# Fitting a nanobody to an aromatic site on an MmcQ/YjbR protein

This site poses a mixed chemical problem: a binder has to cover aromatic rings and a methionine while accommodating the charged side chains and backbone polar groups among them. The target is an MmcQ/YjbR family DNA-binding protein from Saccharibacillus. All structures and binding outcomes here are computational estimates, and none has been measured.

Target sequence: MTDEWIRETCLELPGTEAFLKEEWGSLLYRIGGKYFAMRGTDNEGRQILTLKCDPRLAEEYRERYAQIVPGYYSNKSHWNSVLLEQGGLEPEFLRGMIRHSYELVRGGLTKKLRDELPPLPETS

Starting nanobody: QVQLQESGGGLVQPGGSLRLSCAASGDESDFLGHGWYRQSPGKQRELVATINSFGGALHVYSVKGRFTISRENAKNAWYLQMNSLKPEDTGVYYCHAEDFYGDNSWGQGTQVTVSS

Predicted starting complex, target first:
Amino acid sequence: MTDEWIRETCLELPGTEAFLKEEWGSLLYRIGGKYFAMRGTDNEGRQILTLKCDPRLAEEYRERYAQIVPGYYSNKSHWNSVLLEQGGLEPEFLRGMIRHSYELVRGGLTKKLRDELPPLPETS
Amino acid sequence: QVQLQESGGGLVQPGGSLRLSCAASGDESDFLGHGWYRQSPGKQRELVATINSFGGALHVYSVKGRFTISRENAKNAWYLQMNSLKPEDTGVYYCHAEDFYGDNSWGQGTQVTVSS
């Protein structure tokens, strides 16, 4: 997957904003001021996309896929990083991970903010 | 709701070293990244260094090779090791954190003075 594909996939989700965080060298995607995807580089120089994930599903993915590693400090394991250079993840699987992250973050917004957003398109 | 507290500032001679520390307290937080900023007299606050939640660090050119930002996960703390200090490094140093929800937290600042 290319950076352009990632950008297009994130921006297809209603109300998504792309934001360059120059201080951290990261391109972030947010809804209602809250981030759901972070494109950047880890401390080993690996190219990553970090996404929020249900904790049990996050653990299952890390066990099943070598490309999926823990994405955050020890607090509750809610985030995974996808190692983008390895390949081997289907584009539609990654699209599902991006949508999952978006839905989790959108669900945590206040009702007023959610009501001001366009409706989610139906999946599949 | 997160409180940040800097420590480690002071007076030091040119060529000397200091280690700044920032400790976070309050509610448990998922931080996207951490930073150190500084403000010299009569100037705007400027970025010095950042470290993201994955350990990736970025240092501005004027401090590259002299300063190192680091993080200690077990203590929920991050640091700025400052070596080969110069008088132009004088200023108030602020620690900064941003969470995954875009909320920013700042410390009160600690004075660093580099003078002979």
């Amino acid at each position: 997957m290319t950076d352009e594909w990632i950008r297009e996939t994130c921006l297809e989700l209603p109300g998504t904003e792309a934001f360059l965080k120059e201080e951290w060298g990261s391109l972030l995607y947010r809804i209602g001021g809250k981030y759901f995807a972070m494109r950047g580089t880890d401390n080993e120089g690996r190219q990553i996309l970090t996404l929020k994930c249900d904790p049990r599903l996050a653990e299952e993915y890390r066990e099943r896929y070598a490309q999926i590693v823990p994405g955050y400090y020890s607090n509750k394991s809610h985030w995974n990083s996808v190692l983008l250079e390895q390949g081997g993840l289907e584009p539609e699987f990654l699209r599902g991970m991006i949508r999952h992250s978006y839905e989790l973050v959108r669900g945590g917004l206040t009702k007023k903010l959610r009501d001001e957003l366009p409706p989610l398109p139906e999946t599949s | 709701q997160v409180q940040l507290q800097e420590s480690g500032g002071g007076l030091v001679q040119p060529g000397g070293s200091l280690r700044l520390s920032c400790a976070a307290s309050g509610d448990e937080s998922d931080f996207l990244g951490h930073g150190w900023y500084r403000q010299s007299p009569g100037k705007q606050r400027e970025l010095v260094a950042t470290i993201n939640s994955f350990g990736g660090a970025l240092h501005v050119y004027s401090v590259k090779g002299r300063f190192t930002i680091s993080r200690e996960n077990a203590k929920n703390a991050w640091y700025l090791q400052m070596n080969s200090l110069k008088p132009e490094d004088t200023g108030v140093y602020y620690c900064h954190a941003e969470d995954f929800y875009g909320d920013n937290s700042w410390g009160q600042g600690t004075q660093v003075t580099v003078s002979s």

Numbering runs sequentially along each chain, not by an antibody scheme. Every mutation is in the nanobody, and each design is compared with the baseline, the best design so far.

## Design 1

Together, p.Leu32Ala in CDR1 and p.Tyr101Asp in CDR3 are predicted to be beneficial, and both enter the baseline. Ala32 keeps leucine's contacts with target Trp24 and Met38 but releases Leu28 and Tyr35. Asp101 trades hydrogen bonds to target Lys34 and Lys52 for a salt bridge with Lys34. Charge pairing may outweigh the lost packing, though neither mutation is tested alone.

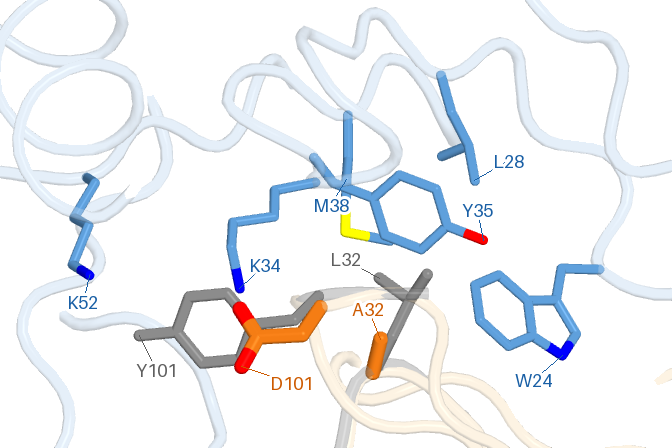
Mutations p.Leu32Ala and p.Tyr101Asp, with old side chains gray, new ones orange, and target residues including Trp24, Lys34 and Met38 blue. Here and below, any dashes link polar atoms that lie close in one sampled model; the discussion ignores those that don't recur across predictions.

## Design 2

The CDR2 pair p.Asn52Thr and p.Leu58Asn is predicted to be strongly beneficial and is carried forward. Binder residue 52 rests against target Trp24 before and after. Leu58 also lay against that tryptophan, whereas Asn58 hydrogen-bonds to its backbone, and binder Asp30 gains a bond to target Tyr72. These polar contacts plausibly contribute.

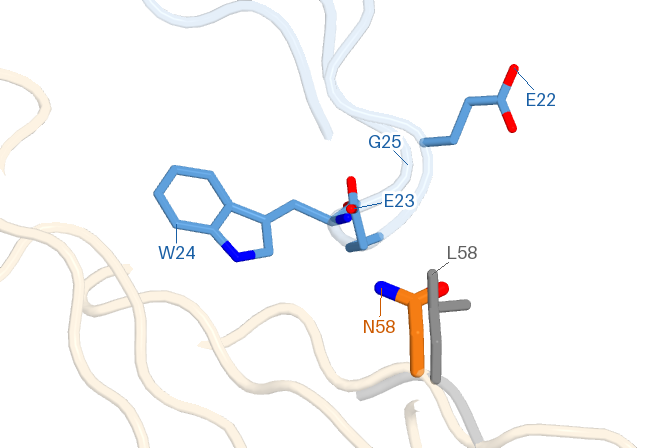
Mutation p.Leu58Asn beside target Glu23, Trp24 and Gly25.

## Design 3

Combining p.Asp30Ile in CDR1 with p.Thr50Lys in CDR2 is predicted to be strongly deleterious. In the baseline, Asp30 hydrogen-bonds to target Tyr72, Ser74 and Ser77, and binder Thr50 to the backbone of target Glu23. Isoleucine's side chain cannot make such bonds, and lysine may be too long, but the variant cannot be placed reliably enough to tell.

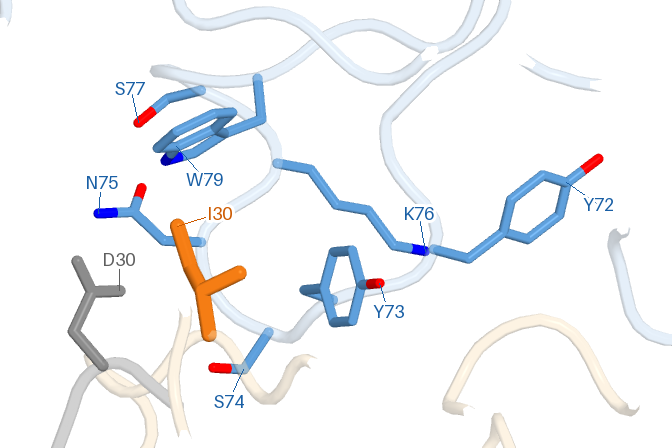
Mutation p.Asp30Ile with target Tyr72, Ser74, Lys76 and Ser77.

## Design 4

The set p.Thr50Asn, p.Gly56Glu and p.Phe100Tyr is predicted to be highly deleterious. Baseline Thr50 sits against target Glu23 and Trp24, Gly56 in CDR2 skirts the target's Thr41 loop, and Phe100 in CDR3 meets target Met38, Tyr72 and Trp79. No dependable arrangement emerges for the variant, so the cause stays open.

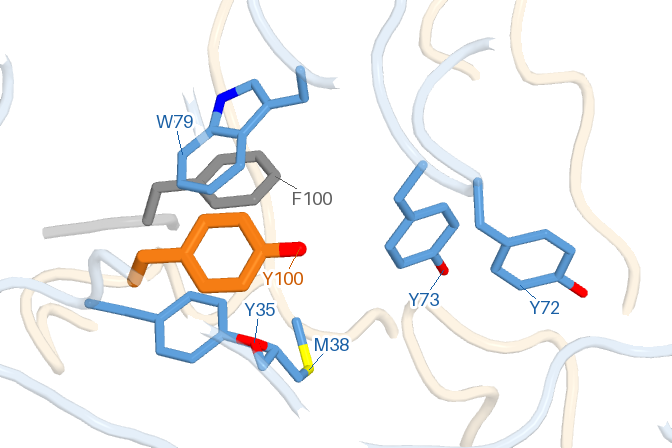
Mutation p.Phe100Tyr among target Tyr35, Met38, Tyr72 and Trp79.

## Design 5

Introducing p.Asp30Trp and p.Asn58Ile is predicted to be deleterious. Trp30 leans on target Tyr72 without aspartate's hydrogen bonds, and Ile58 touches target Trp24 without bonding to its backbone. Nonpolar contact seems a poor substitute for these directional interactions.

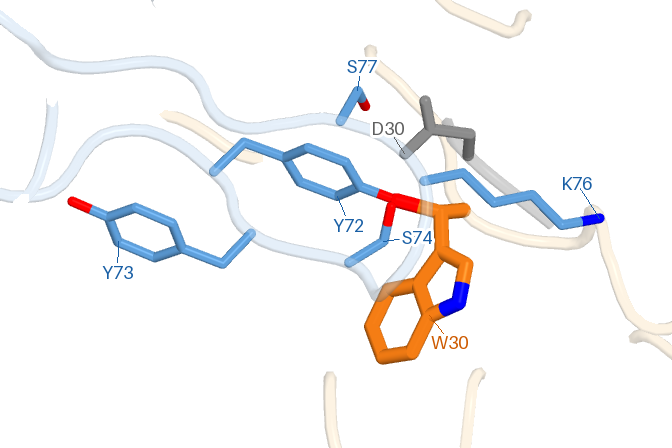
Mutation p.Asp30Trp near target Tyr72, Ser74 and Ser77.

## Design 6

With p.Ser53Lys in CDR2 and p.Asp101Leu, the effect is predicted to be strongly deleterious. Lys53 loses serine's contact with target Tyr72, while Leu101 gives up the salt bridge to target Lys34 and meets Trp79. Binder Asp103 picks up that lysine, apparently without compensating, and binder Asn58 and Phe100 lose their bonds to the target backbone.

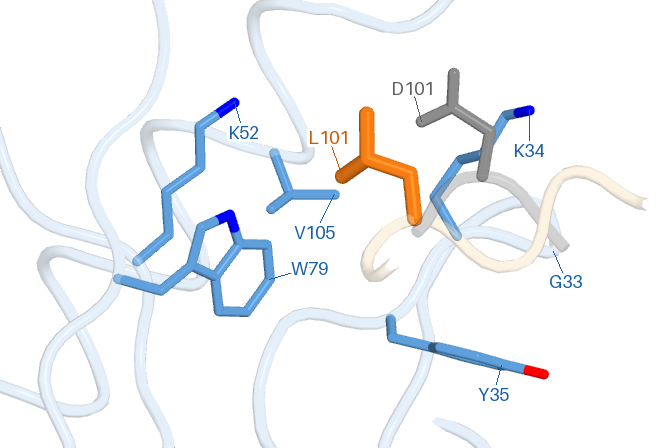
Mutation p.Asp101Leu with target Lys34, Lys52 and Trp79.

## Design 7

In CDR1, p.Glu28Ile, p.Asp30Glu and p.Phe31Asn are jointly predicted to be highly deleterious. Ile28 drops a salt bridge to target Lys76, and Asn31 loses a faint contact with target Tyr72. Glu30 still bonds to target Ser74, but not to Tyr72 or Ser77, suggesting that side-chain length matters even when charge is conserved.

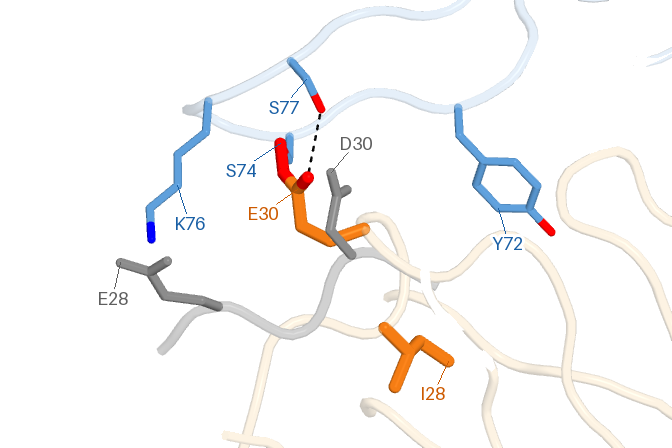
Mutations p.Asp30Glu and p.Glu28Ile beside target Tyr72, Ser74, Lys76 and Ser77.

## Design 8

The combination of p.Gly56Ser, p.Asn58Gln and p.Phe100Lys is predicted to be strongly deleterious. Ser56 gains a hydrogen bond to the backbone of target Thr41, but the longer Gln58 loses the one to target Trp24. Lys100 retains its backbone bond with target Tyr35 and contact with Trp79, while releasing Met38 and Tyr72. A flexible, charged chain probably suits this hydrophobic patch less well than a ring.

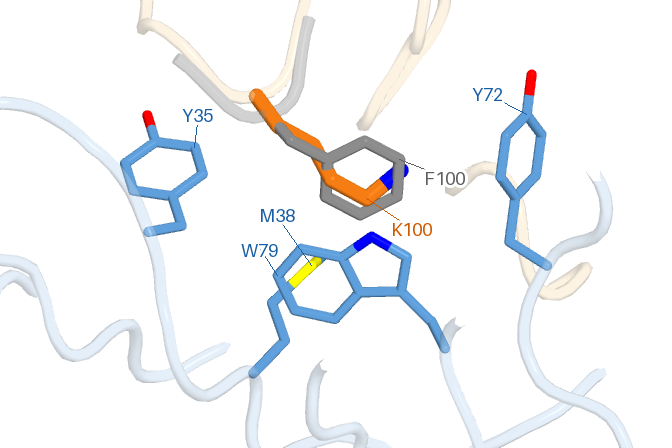
Mutation p.Phe100Lys among target Tyr35, Met38, Tyr72 and Trp79.

## Design 9

Pairing p.Gly56Glu with p.Phe100Val is predicted to be deleterious. Glu56 rests on target Thr41, which glycine only grazed. Val100 preserves contacts with target Tyr35, Met38 and Trp79 but falls short of Tyr72, which also loses its bond to binder Asp30. Valine may be too small in this setting.

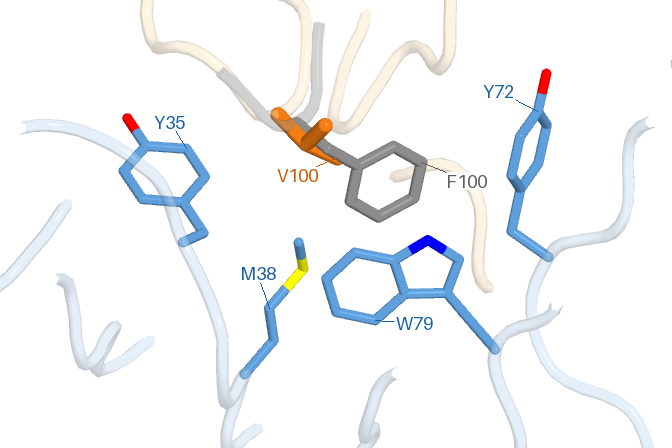
Mutation p.Phe100Val with target Tyr35, Met38, Tyr72 and Trp79.

## Design 10

Mutations p.Phe54Val in CDR2 and p.Glu98Arg in CDR3 are predicted to be severely deleterious. Baseline Phe54 touches target Met38 and Ile48, while Glu98 forms a salt bridge with target Lys21 and a hydrogen bond with Tyr35. The variant's placement is uncertain, so repulsion between arginine and that lysine is only an inference.

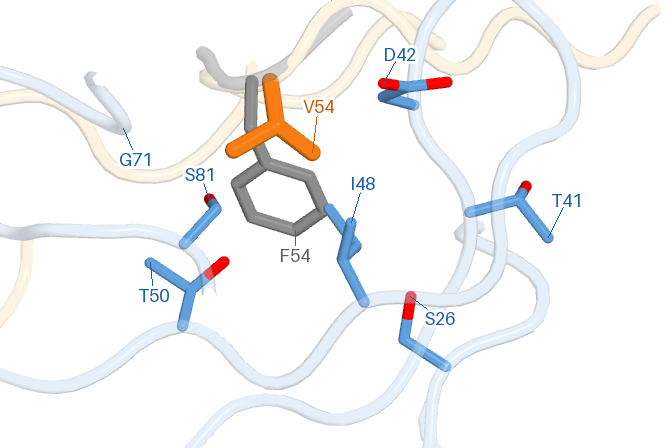
Mutation p.Phe54Val, laid onto the baseline pose, near target Thr41, Ile48 and Thr50.

## Design 11

Adding p.Gly33Tyr in CDR1 and p.Ser53Gly is predicted to be strongly deleterious. Baseline Gly33 brushes target Trp24, and Ser53 lies against target Tyr72. The new ring might crowd the interface and the glycine might loosen CDR2, but no trustworthy complex is available to check either idea.

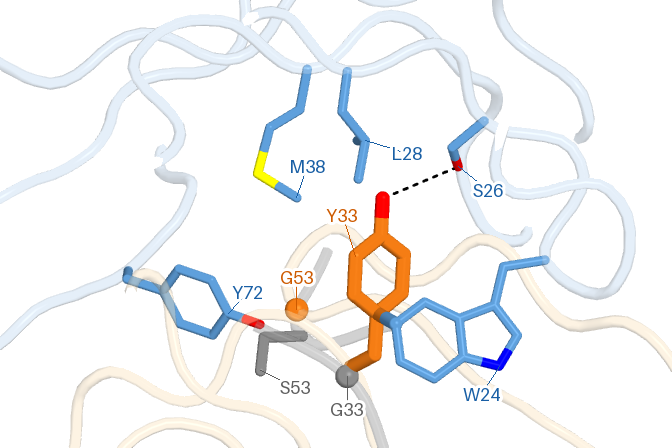
Mutations p.Gly33Tyr and p.Ser53Gly with target Trp24, Met38 and Tyr72.

## Design 12

The set p.Glu28Ile, p.Phe54Gly and p.Asp103Lys is predicted to be beneficial and joins the baseline. Ile28 forfeits the salt bridge to target Lys76, Gly54 only grazes target Met38 and Ile48, and CDR3 residue 103 has no stable partner before or after.

The gains lie elsewhere: binder Phe31 settles against target Tyr72, Thr52 reaches target Met38, and framework Asn73 bonds to the backbone of target Tyr73. Meanwhile, binder Asp30 loses its bonds to target Tyr72 and Ser74, and Phe100 leaves that tyrosine. Removing the ring at 54 may let the nanobody reseat, although no design isolates this change.

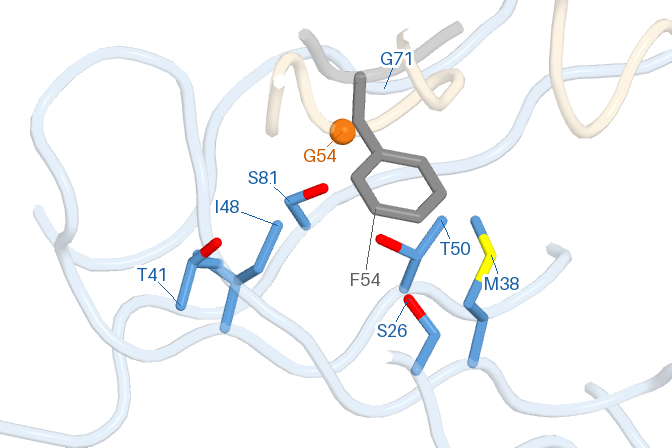
Mutation p.Phe54Gly near target Met38, Thr41, Ile48 and Thr50.

## Design 13

Together, p.Asp30Arg and the CDR3 mutation p.Gly102His are predicted to be highly deleterious. Binder Arg30 abandons target Tyr72 and Ser77. His102 engages target Arg30 and Tyr35 where glycine made little contact, but the newly acquired contacts of binder Thr52 and Asn73 disappear. The local gain seems too small to offset these losses.

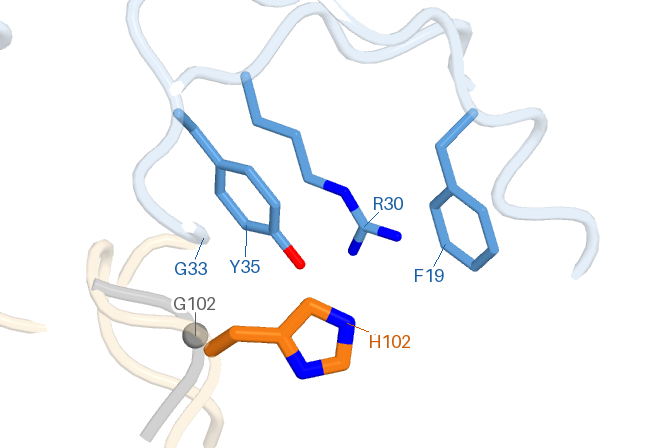
Mutation p.Gly102His beside target Phe19, Arg30 and Tyr35.

## Design 14

The pair p.Ala32Val and p.Ser53Thr is predicted to be strongly deleterious. Val32 adds target Tyr35 and Met38 to alanine's contact with Trp24, and Thr53 stays on target Tyr72. Yet binder Phe31, Thr52 and Asn73 all lose what they gained in design 12. Even a little extra bulk may prevent close seating.

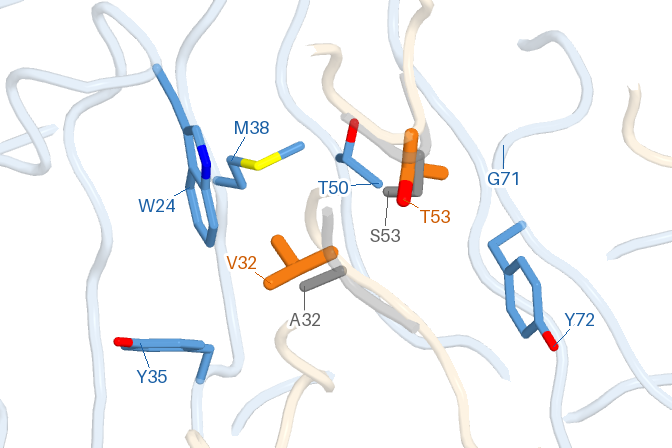
Mutations p.Ser53Thr and p.Ala32Val with target Trp24, Tyr35, Met38 and Tyr72.

## Design 15

Applying p.Ser53Phe, p.Gly54Phe and p.Lys103Glu is predicted to be severely deleterious. Phe53 covers target Gly71 as well as Tyr72, Phe54 firms up contact with target Met38, Ile48 and Thr50, and binder residue 103 remains unpaired. However, binder Asp30 and Phe31 lose their contacts with target Tyr72, and the bond to target Ser77 breaks. A bulkier CDR2 may displace CDR1.

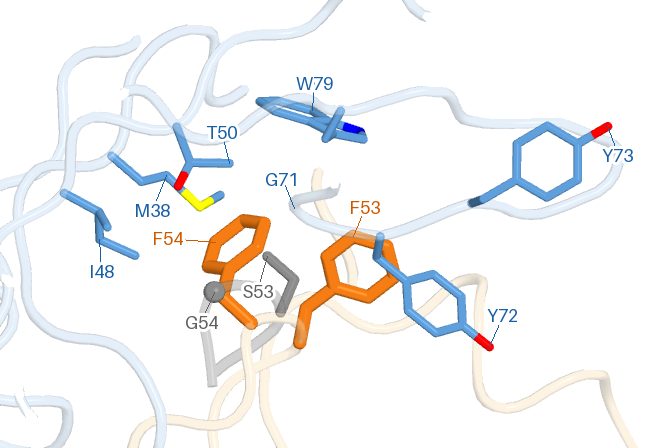
Mutations p.Gly54Phe and p.Ser53Phe among target Met38, Ile48, Gly71 and Tyr72.

## Design 16

With p.Ser29Asp in CDR1 and p.Gly54Phe, the change is predicted to be deleterious. Residue 29 swaps a bond from its backbone to target Tyr72 for a hydrogen bond to Asn75, and Phe54 again meets target Met38, Ile48 and Thr50. Binder Asp30 and Phe31 lose the same contacts as in design 15, which suggests a role for the shared phenylalanine.

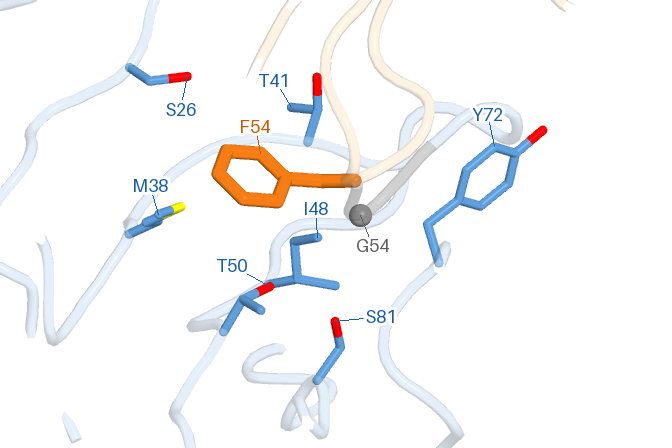
Mutation p.Gly54Phe near target Met38, Ile48 and Thr50.

## The resulting nanobody

Design 12 is the best overall and is predicted to bind far better than the start. Its confidently modelled complex carries p.Glu28Ile, p.Leu32Ala, p.Asn52Thr, p.Phe54Gly, p.Leu58Asn, p.Tyr101Asp and p.Asp103Lys.

Final sequence: QVQLQESGGGLVQPGGSLRLSCAASGDISDFAGHGWYRQSPGKQRELVATITSGGGANHVYSVKGRFTISRENAKNAWYLQMNSLKPEDTGVYYCHAEDFDGKNSWGQGTQVTVSS

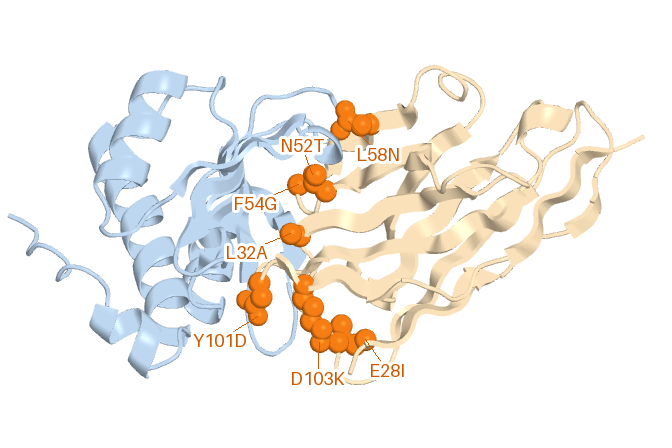
The whole final complex, with the target pale blue, the nanobody pale orange, and side chains that differ from the start as orange spheres.

## What this target wants

The predictions favor compact side chains around target Trp24: binder Ala32, Thr50 and Thr52 for packing, and Asn58 for a hydrogen bond to its backbone. Around target Tyr72, they favor binder Ser29, Phe31, a small Ser53 and a short, acidic Asp30 that also reaches target Ser77. In CDR3, they favor acids at 98 and 101 facing target Lys21 and Lys34, with Phe100 against target Tyr35, Met38 and Trp79. Glycines at binder positions 54 to 56 appear to let the CDR2 backbone pair with target Thr41 and Asn43.

Because the mutations come in groups, each preference is an inference. Overall, the predictions argue against enlarging binder residues 32, 53 and 54, replacing the engaged acids, or adding local contacts at the expense of the neighboring loops.